# Editing a minibinder against a Gemmatimonadaceae four helix bundle protein

The target is a four helix bundle protein from a Gemmatimonadaceae bacterium.

Target sequence: MRYWGVHNFRKLTVWDRSRVFAQEVYVLTARVVRPEQRVVSAQLRRSALSIPANIAEGCGKASRAETVRYLEIACGSVAESEHHLQMAADLVILPSASCATLAEEASQLRKMLRALIARLPK

Starting binder sequence: SSSEAEEELLDEIRRIFDGAKNFLDAFDKVAADPDLLSRYSPEAVFRAFTQVWGDVLEARQRRES

Folding the sequences together gives this model.
């Protein structure tokens, strides 16, 4: 049973941009080989990929409340990614310019997620 | 030959998905797999991952319809 109008997450711009964001994070971090740097890189990869995963999961839910819960989890993953990007730049694990570009995209993803939540039909 | 390599990569990713507890577990296994990164570019690995992920979600949605 369906209670709201978004069933196909692939048609959502925020999902597609979050997928591209996660791909860029994966590519940026894939060659980090120093053990002391792997923890931050792995945490960043997990939080980045959680964004599109939770958007997709939310779109499959039968109720608005459950959809919003997963979109809020996605918002938390955006904040987590911003934190890990800052740490990676501060610790000189990743190039600061690349981290700044990705952090700006994360900020846009958060804005898009909040707009999506605000316009979900009842 | 590159088509064969792409199909082999997709099959490897599918096997990881089949053995994983959930989507994030599957990703952790792919992202940490040094054999995949020695054989394929990170771009190819992520592209294959997202394709398999999409296939799994589509199949789940079809079962629910």
């Amino acid at each position: 049973m369906r209670y709201w109008g978004v069933h196909n997450f692939r048609k959502l711009t925020v999902w597609d941009r979050s997928r591209v964001f996660a791909q860029e994070v994966y590519v940026l971090t894939a060659r980090v080989v120093r053990p002391e740097q792997r923890v931050v890189s792995a945490q960043l990869r997990r939080s980045a990929l959680s964004i599109p995963a939770n958007i997709a999961e939310g779109c499959g839910k039968a109720s608005r409340a459950e959809t919003v819960r997963y979109l809020e989890i996605a918002c938390g993953s955006v904040a987590e990614s911003e934190h890990h990007l800052q740490m990676a730049a501060d610790l000189v694990i990743l190039p600061s310019a690349s981290c700044a570009t990705l952090a700006e995209e994360a900020s846009q993803l958060r804005k898009m997620l909040r707009a999506l939540i605000a316009r979900l039909p009842k | 030959s590159s088509s064969e390599a792409e199909e082999e990569l997709l099959d490897e990713i599918r096997r990881i998905f089949d053995g994983a507890k959930n989507f994030l577990d599957a990703f952790d296994k792919v992202a940490a797999d040094p054999d995949l990164l020695s054989r394929y570019s990170p771009e190819a690995v992520f592209r294959a991952f997202t394709q398999v992920w999409g296939d799994v979600l589509e199949a789940r949605q079809r079962r629910e319809s």

All structures and binding effects described here come from prediction, not measurement.

## The aromatic residues of binder helix 4

Would you expect F46→I to help this binder engage the target? No, predicted engagement seems unaffected. The binder's F46 rests against target A22, Q23, Y26 and L49, while the smaller isoleucine keeps only Q23 and Y26. Elsewhere, binder T50 gains a hydrogen bond to target Q23 and binder Q61 meets target F9, which may offset the loss. The starting design remains the running best.

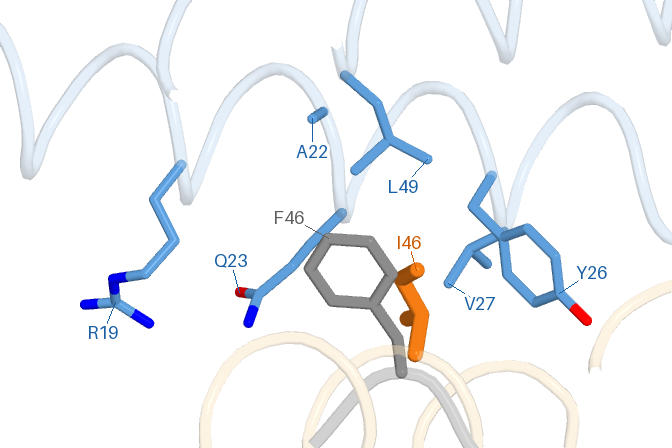
F46→I near target A22, Q23, Y26 and L49, with the old side chain gray, the new one orange and target residues blue. Only one of the repeated predictions is pictured each time, with dashes for its possible hydrogen bonds; the text goes by what most predictions agree on, which may be fewer bonds.

What consequence does F46→E/F49→W/W53→I have for binding? Predicted binding becomes weaker, and the edits are dropped. Binder F46, F49 and W53 form an aromatic row covering the target from A22 and Y26 through L49 to P52 and A53. The variant cannot be placed reliably, so its contacts are unknown. Burying a charge at position 46 could be costly, but so could resizing the other side chains.

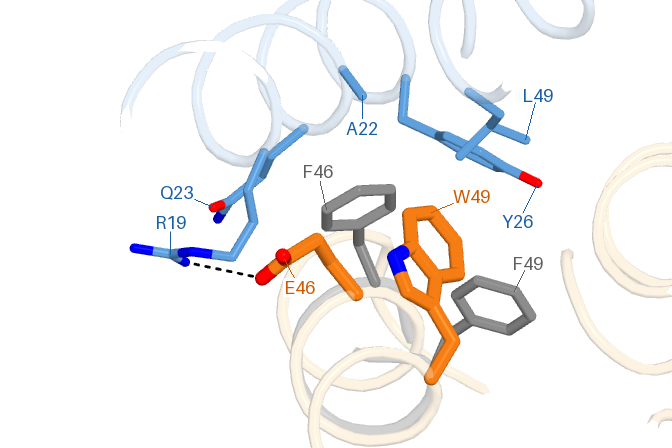
F46→E and F49→W beside target A22, Q23, Y26 and L49.

## Around target Y26, V27 and A30

Might you tell me whether P42→S makes this a weaker binder? Yes, it is predicted to be weaker, so proline stays. The binder's P42, early in helix 4, nestles against target Y26, V27 and A30. Serine is more polar and flexible and probably suits this nonpolar patch less well, though its position is uncertain.

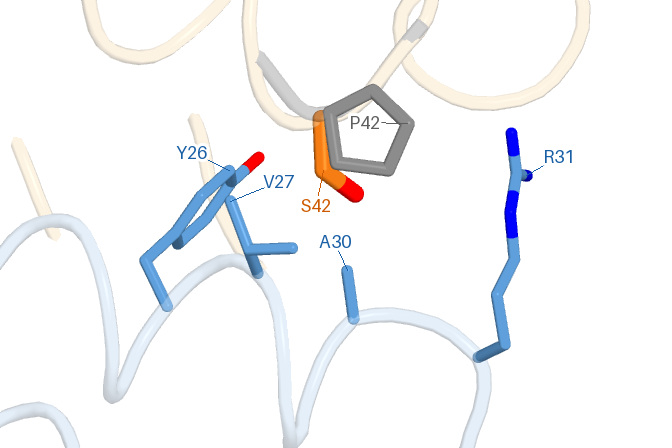
P42→S, laid onto the earlier design's pose, near target Y26, V27 and A30.

Is the D28→W/L37→R/P42→I variant predicted to be the better binder? No, it is predicted worse and is set aside. It removes the salt bridge from binder D28 to target R46, replaces the proline, and puts a charge where binder L37 grazes target Y26 and A30. Without a dependable model of the complex, no edit can be singled out.

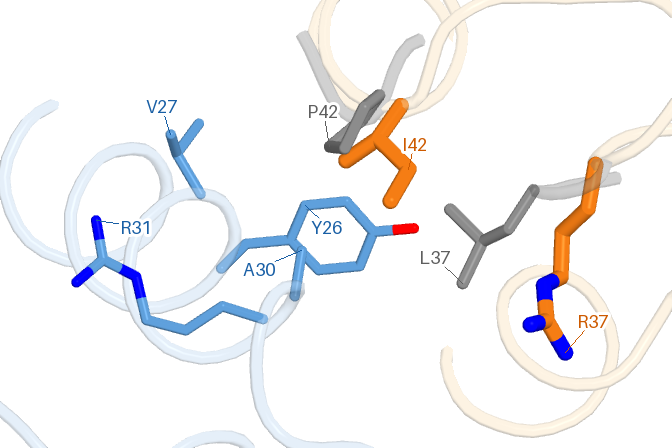
P42→I and L37→R beside target Y26, V27, A30 and R31.

Does L37→Y raise, lower or preserve binding? It lowers predicted binding, so leucine stays. The binder's L37, in helix 3, only skims target Y26 and A30, and the variant has no trustworthy pose. Such light contact does not explain the loss; the bulkier ring may disturb the binder's own packing.

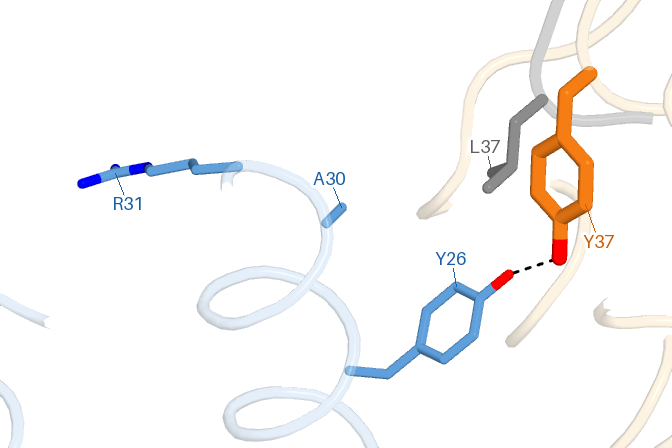
L37→Y near target Y26, A30 and R31.

## Binder helices 2 and 4 along the target face

Would you expect L24→R/E43→L/D55→L to help the binder engage the target? No, it should hinder predicted engagement, and it is not kept. Binder L24 brushes target R46 and S50, binder E43 leans on target V27, and binder D55 just reaches target R10. The new contacts are unresolved, but adding a positive charge and removing negative ones plausibly suits these target arginines poorly.

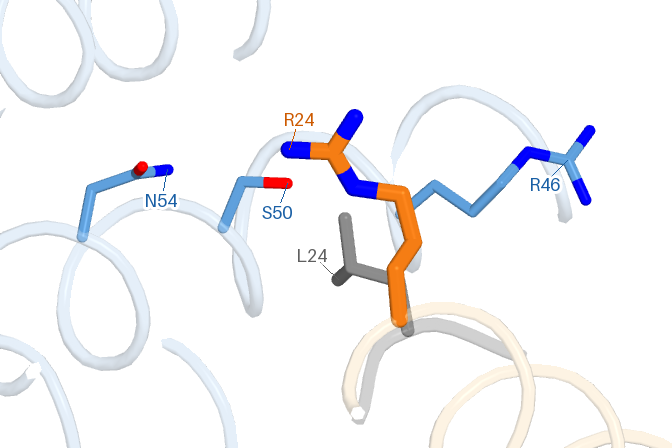
L24→R, laid onto the earlier design's pose, near target R46, S50 and N54.

What does A31→G/E43→N/L57→V do to binding? Predicted binding becomes stronger, and this design becomes the running best. Binder position 31 gives up its contact with target Y26 and now grazes R45. Position 43 trades contact with target V27 for a hydrogen bond to Q23, and position 57 still meets target F9. Pairing asparagine's amide with glutamine's is an appealing explanation, but the edits came together, so none can claim the gain.

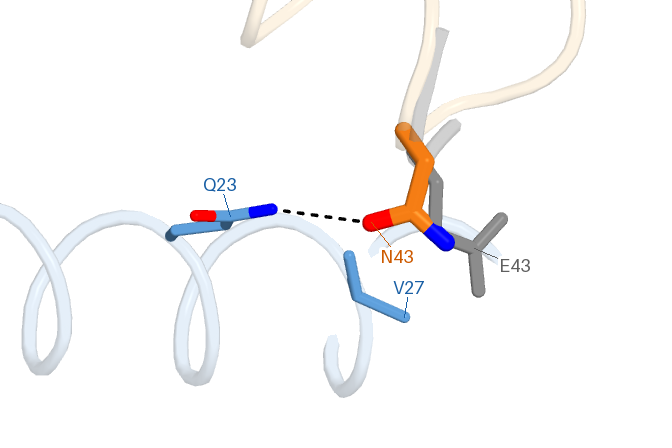
E43→N beside target Q23 and V27.

Could you say whether L24→F weakens the binder? Yes, it is predicted to be weaker, so leucine is retained. In the running best, binder L24 lies against target L49. A rigid ring may fit this spot less well than leucine does, although the model leaves the variant's placement in doubt.

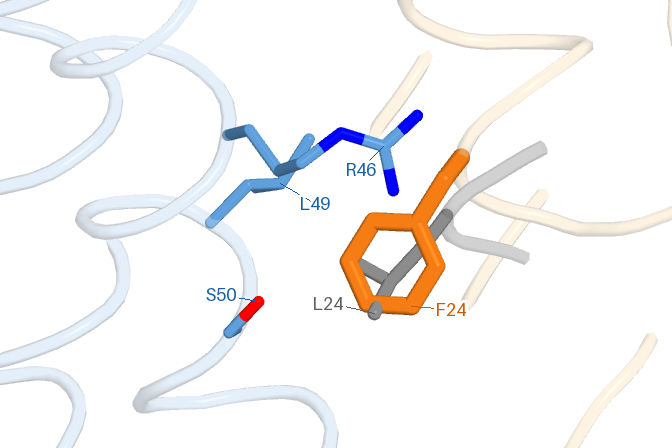
L24→F near target R46, L49 and S50.

Is P42→S/N43→E/V57→I predicted to give the better binder? No, it is predicted worse and is discarded. Returning binder position 43 to glutamate puts the hydrogen bond to target Q23 at risk, and isoleucine adds bulk beside target F9. No reliable pose emerges. P42→S was unfavorable alone in the starting design, so it may account for some of the loss.

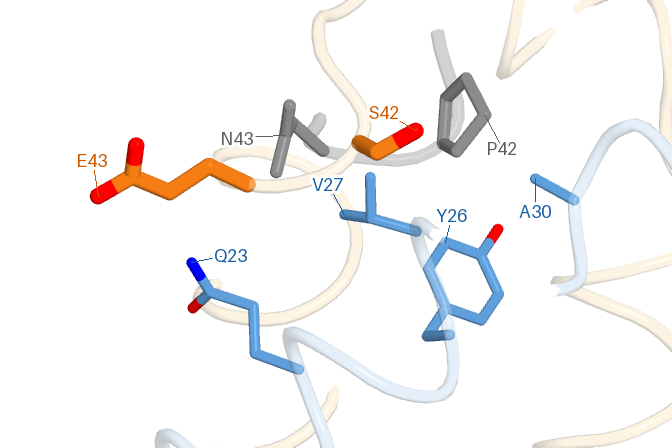
P42→S and N43→E beside target Q23, Y26, V27 and A30.

## The rim of the interface

Does V30→Y/L37→F/E64→S raise, lower or preserve binding? It lowers predicted binding sharply, and the running best stands. Binder V30 and L37 make only glancing contact with target Y26, and binder E64 has no lasting target partner. The variant's contacts are unknown, and the old ones do not explain so large a loss. The added rings might crowd the binder's fold.

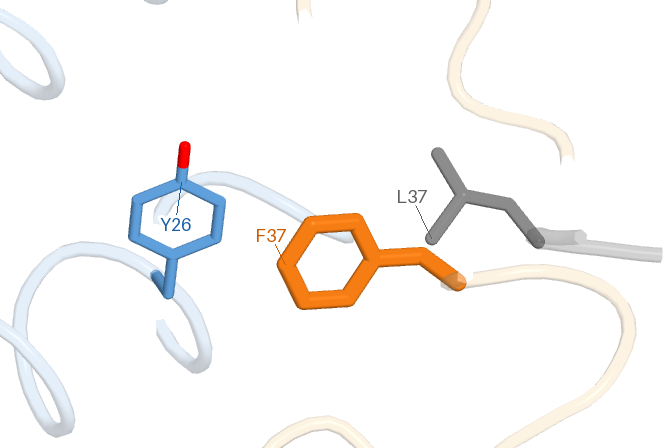
L37→F beside target Y26.

Would you expect D25→E to help the binder engage the target? No, it is predicted to hinder engagement, so aspartate stays. The binder's D25, in helix 2, makes no consistent contact with the target, and glutamate keeps the charge while adding one carbon. The variant cannot be positioned with confidence, and the contacts offer no explanation.

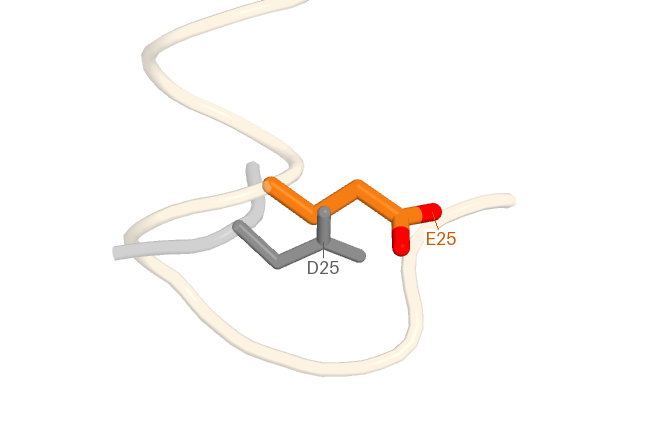
D25→E, with no target residue close enough to be drawn.

What consequence does L37→Y/E58→F/R60→E have for binding? Predicted binding becomes much weaker, and the edits are dropped. In the running best, binder E58 forms a salt bridge with target R10, and binder R60 forms another with target E57. Phenylalanine cannot make the first, and glutamate would set like charges together at the second. These are plausible costs, but the pose is uncertain, and L37→Y was already unfavorable alone.

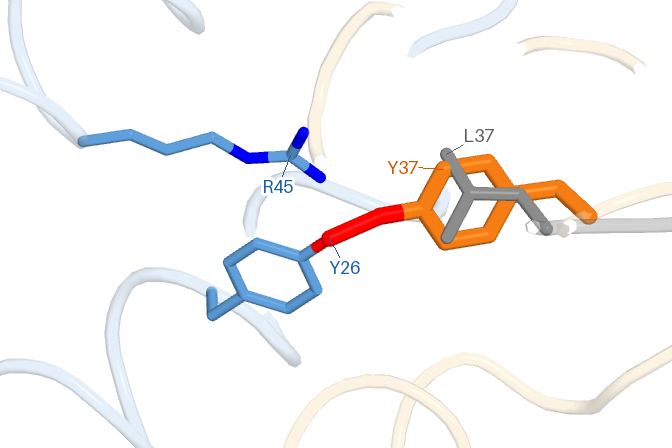
L37→Y near target Y26 and R45.

## The target helix from R45 to E57

Might you tell me whether L24→V makes this a weaker binder? Yes, the prediction is for a weaker binder, so leucine stays. Valine is shorter and less at home in a helix, and may lose the contact of binder L24 with target L49; its placement is unresolved. Since phenylalanine also fared worse, shape seems to matter here beyond hydrophobicity.

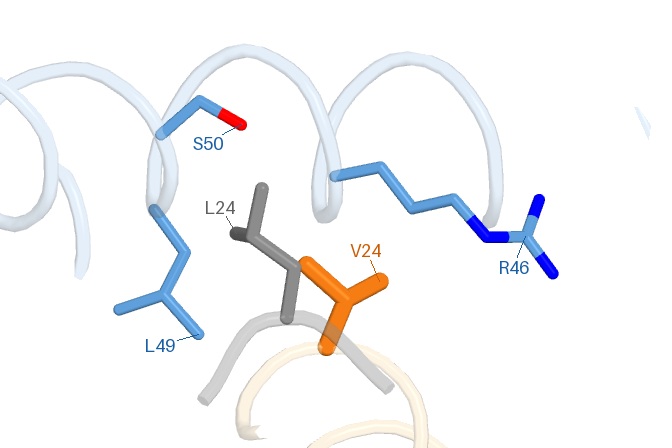
L24→V near target R46, L49 and S50.

Is the W53→H variant predicted to be the better binder? Yes, it is predicted far better and becomes the running best. The binder's W53 lay against target W15, P52 and A53. Histidine keeps A53 and also contacts target E57, forming a hydrogen bond with it. Nearby, binder F23 gains target N54, binder F27 gains target R46 and binder V57 gains target A56, while binder L24 leaves target L49. The smaller, polar ring probably both suits the glutamate and lets the surrounding surfaces settle together.

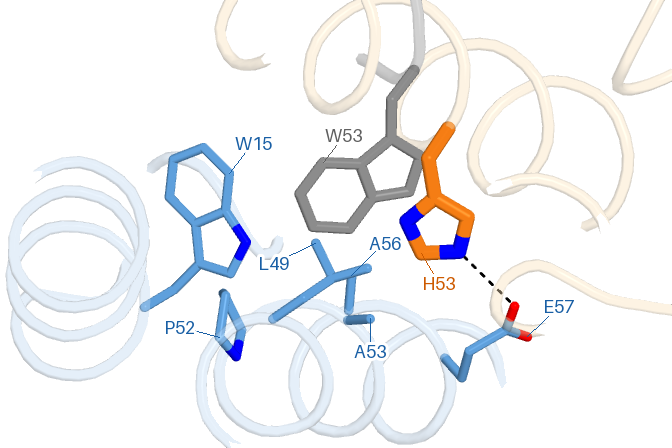
W53→H among target W15, L49, P52, A53, A56 and E57.

Does L24→F/F27→L/T50→S raise, lower or preserve binding? It greatly lowers predicted binding and is not kept. Binder L24 now rests on target R46, and binder F27 spans target Y26, R45, R46 and L49, while binder T50 has no persistent partner. The helix 2 edits are the likelier culprits, but this design does not separate them and yields no dependable pose.

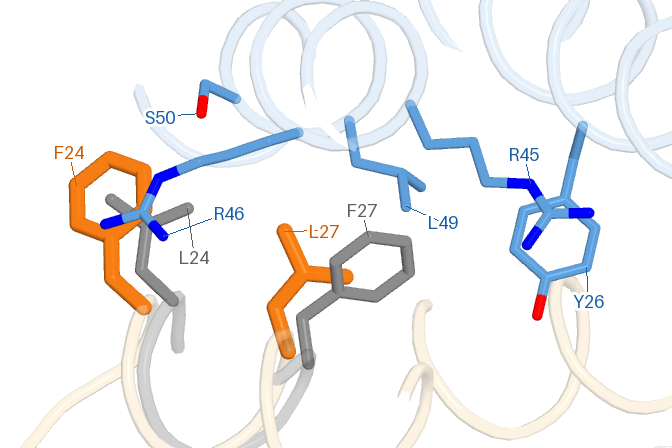
F27→L and L24→F beside target Y26, R45, R46, L49 and S50.

Would you expect L24→F alone to help the current running best engage the target? No, it should severely hinder predicted engagement, so leucine remains. With binder L24 against target R46, the loss is larger than it was before W53→H. The new arrangement may tolerate a ring even less, though the variant's own contacts are unknown.

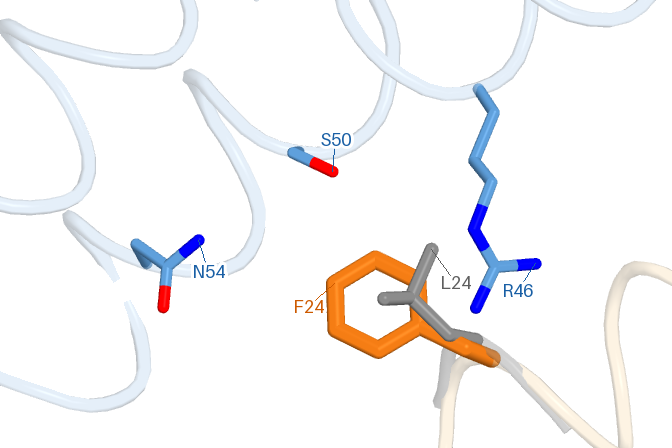
L24→F near target R46, S50 and N54.

What happens to binding with L24→F/Q51→E/G54→A? Predicted binding becomes much weaker, and the design is set aside. Binder Q51 lightly touches target R10, and binder G54 skims target F9 and R10. A glutamate might attract that arginine, but there is no reliable pose to show it. L24→F alone causes a large loss, so little can be learned about the other edits.

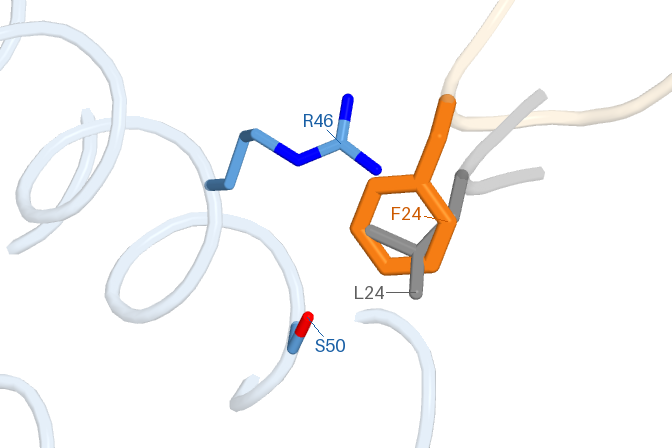
L24→F beside target R46 and S50.

Could you tell me whether F27→L weakens the binder? Yes, it is predicted to be far weaker, so phenylalanine stays. The binder's F27 lies among target Y26, L49, R45 and R46, where a flat ring can meet both nonpolar groups and arginine side chains. The variant's placement is uncertain, but leucine probably covers too little of this surface.

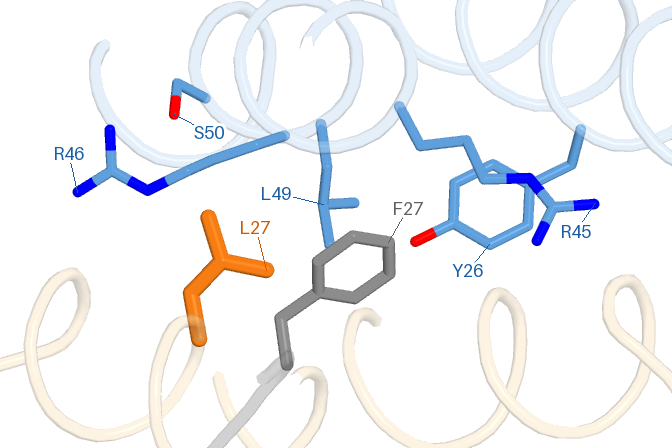
F27→L among target Y26, R45, R46, L49 and S50.

## What the target wants from a binder

The best design overall carries A31→G/E43→N/W53→H/L57→V. It is predicted to bind far better than the starting design, and its interface is modelled with confidence.

Final binder sequence: SSSEAEEELLDEIRRIFDGAKNFLDAFDKVGADPDLLSRYSPNAVFRAFTQVHGDVVEARQRRES

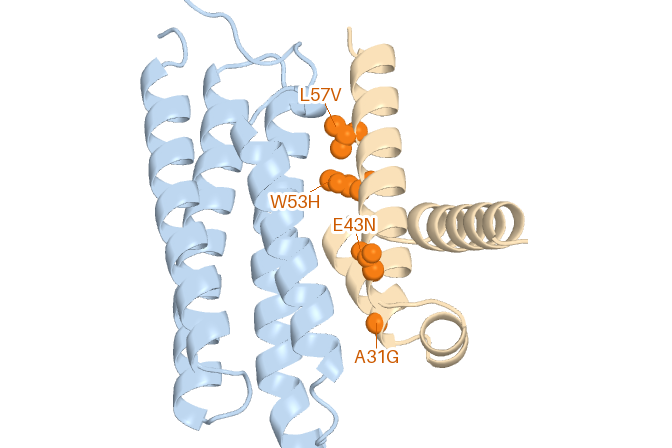
The whole final complex, with the target pale blue, the binder pale orange and side chains that differ from the start as orange spheres.

The predictions favor a nonpolar center over target Y26 and L49, supplied by binder F27, P42, V45, F46 and F49. Single edits support phenylalanine at 27, proline at 42 and leucine at 24, beside target R46, whereas position 46 tolerates isoleucine. Binder F23 and V57 extend the contact toward target A53 and F9, respectively.

Around that center, they favor matched polar groups. The clearest case is histidine at binder position 53, hydrogen bonding to target E57. Binder N43 pairs with target Q23, binder D28 with target R46, binder D55 and E58 with target R10, and binder R60 with target E57, although none of these positions was edited alone.

The predictions argue against phenylalanine or valine at binder position 24, leucine at 27, serine at 42 and tyrosine at 37. Removing or reversing the paired charges also looks unfavorable, on the weaker evidence of combined edits. Even D25→E, at a residue with no consistent target contact, lowers predicted binding, so such positions should not be assumed free to change.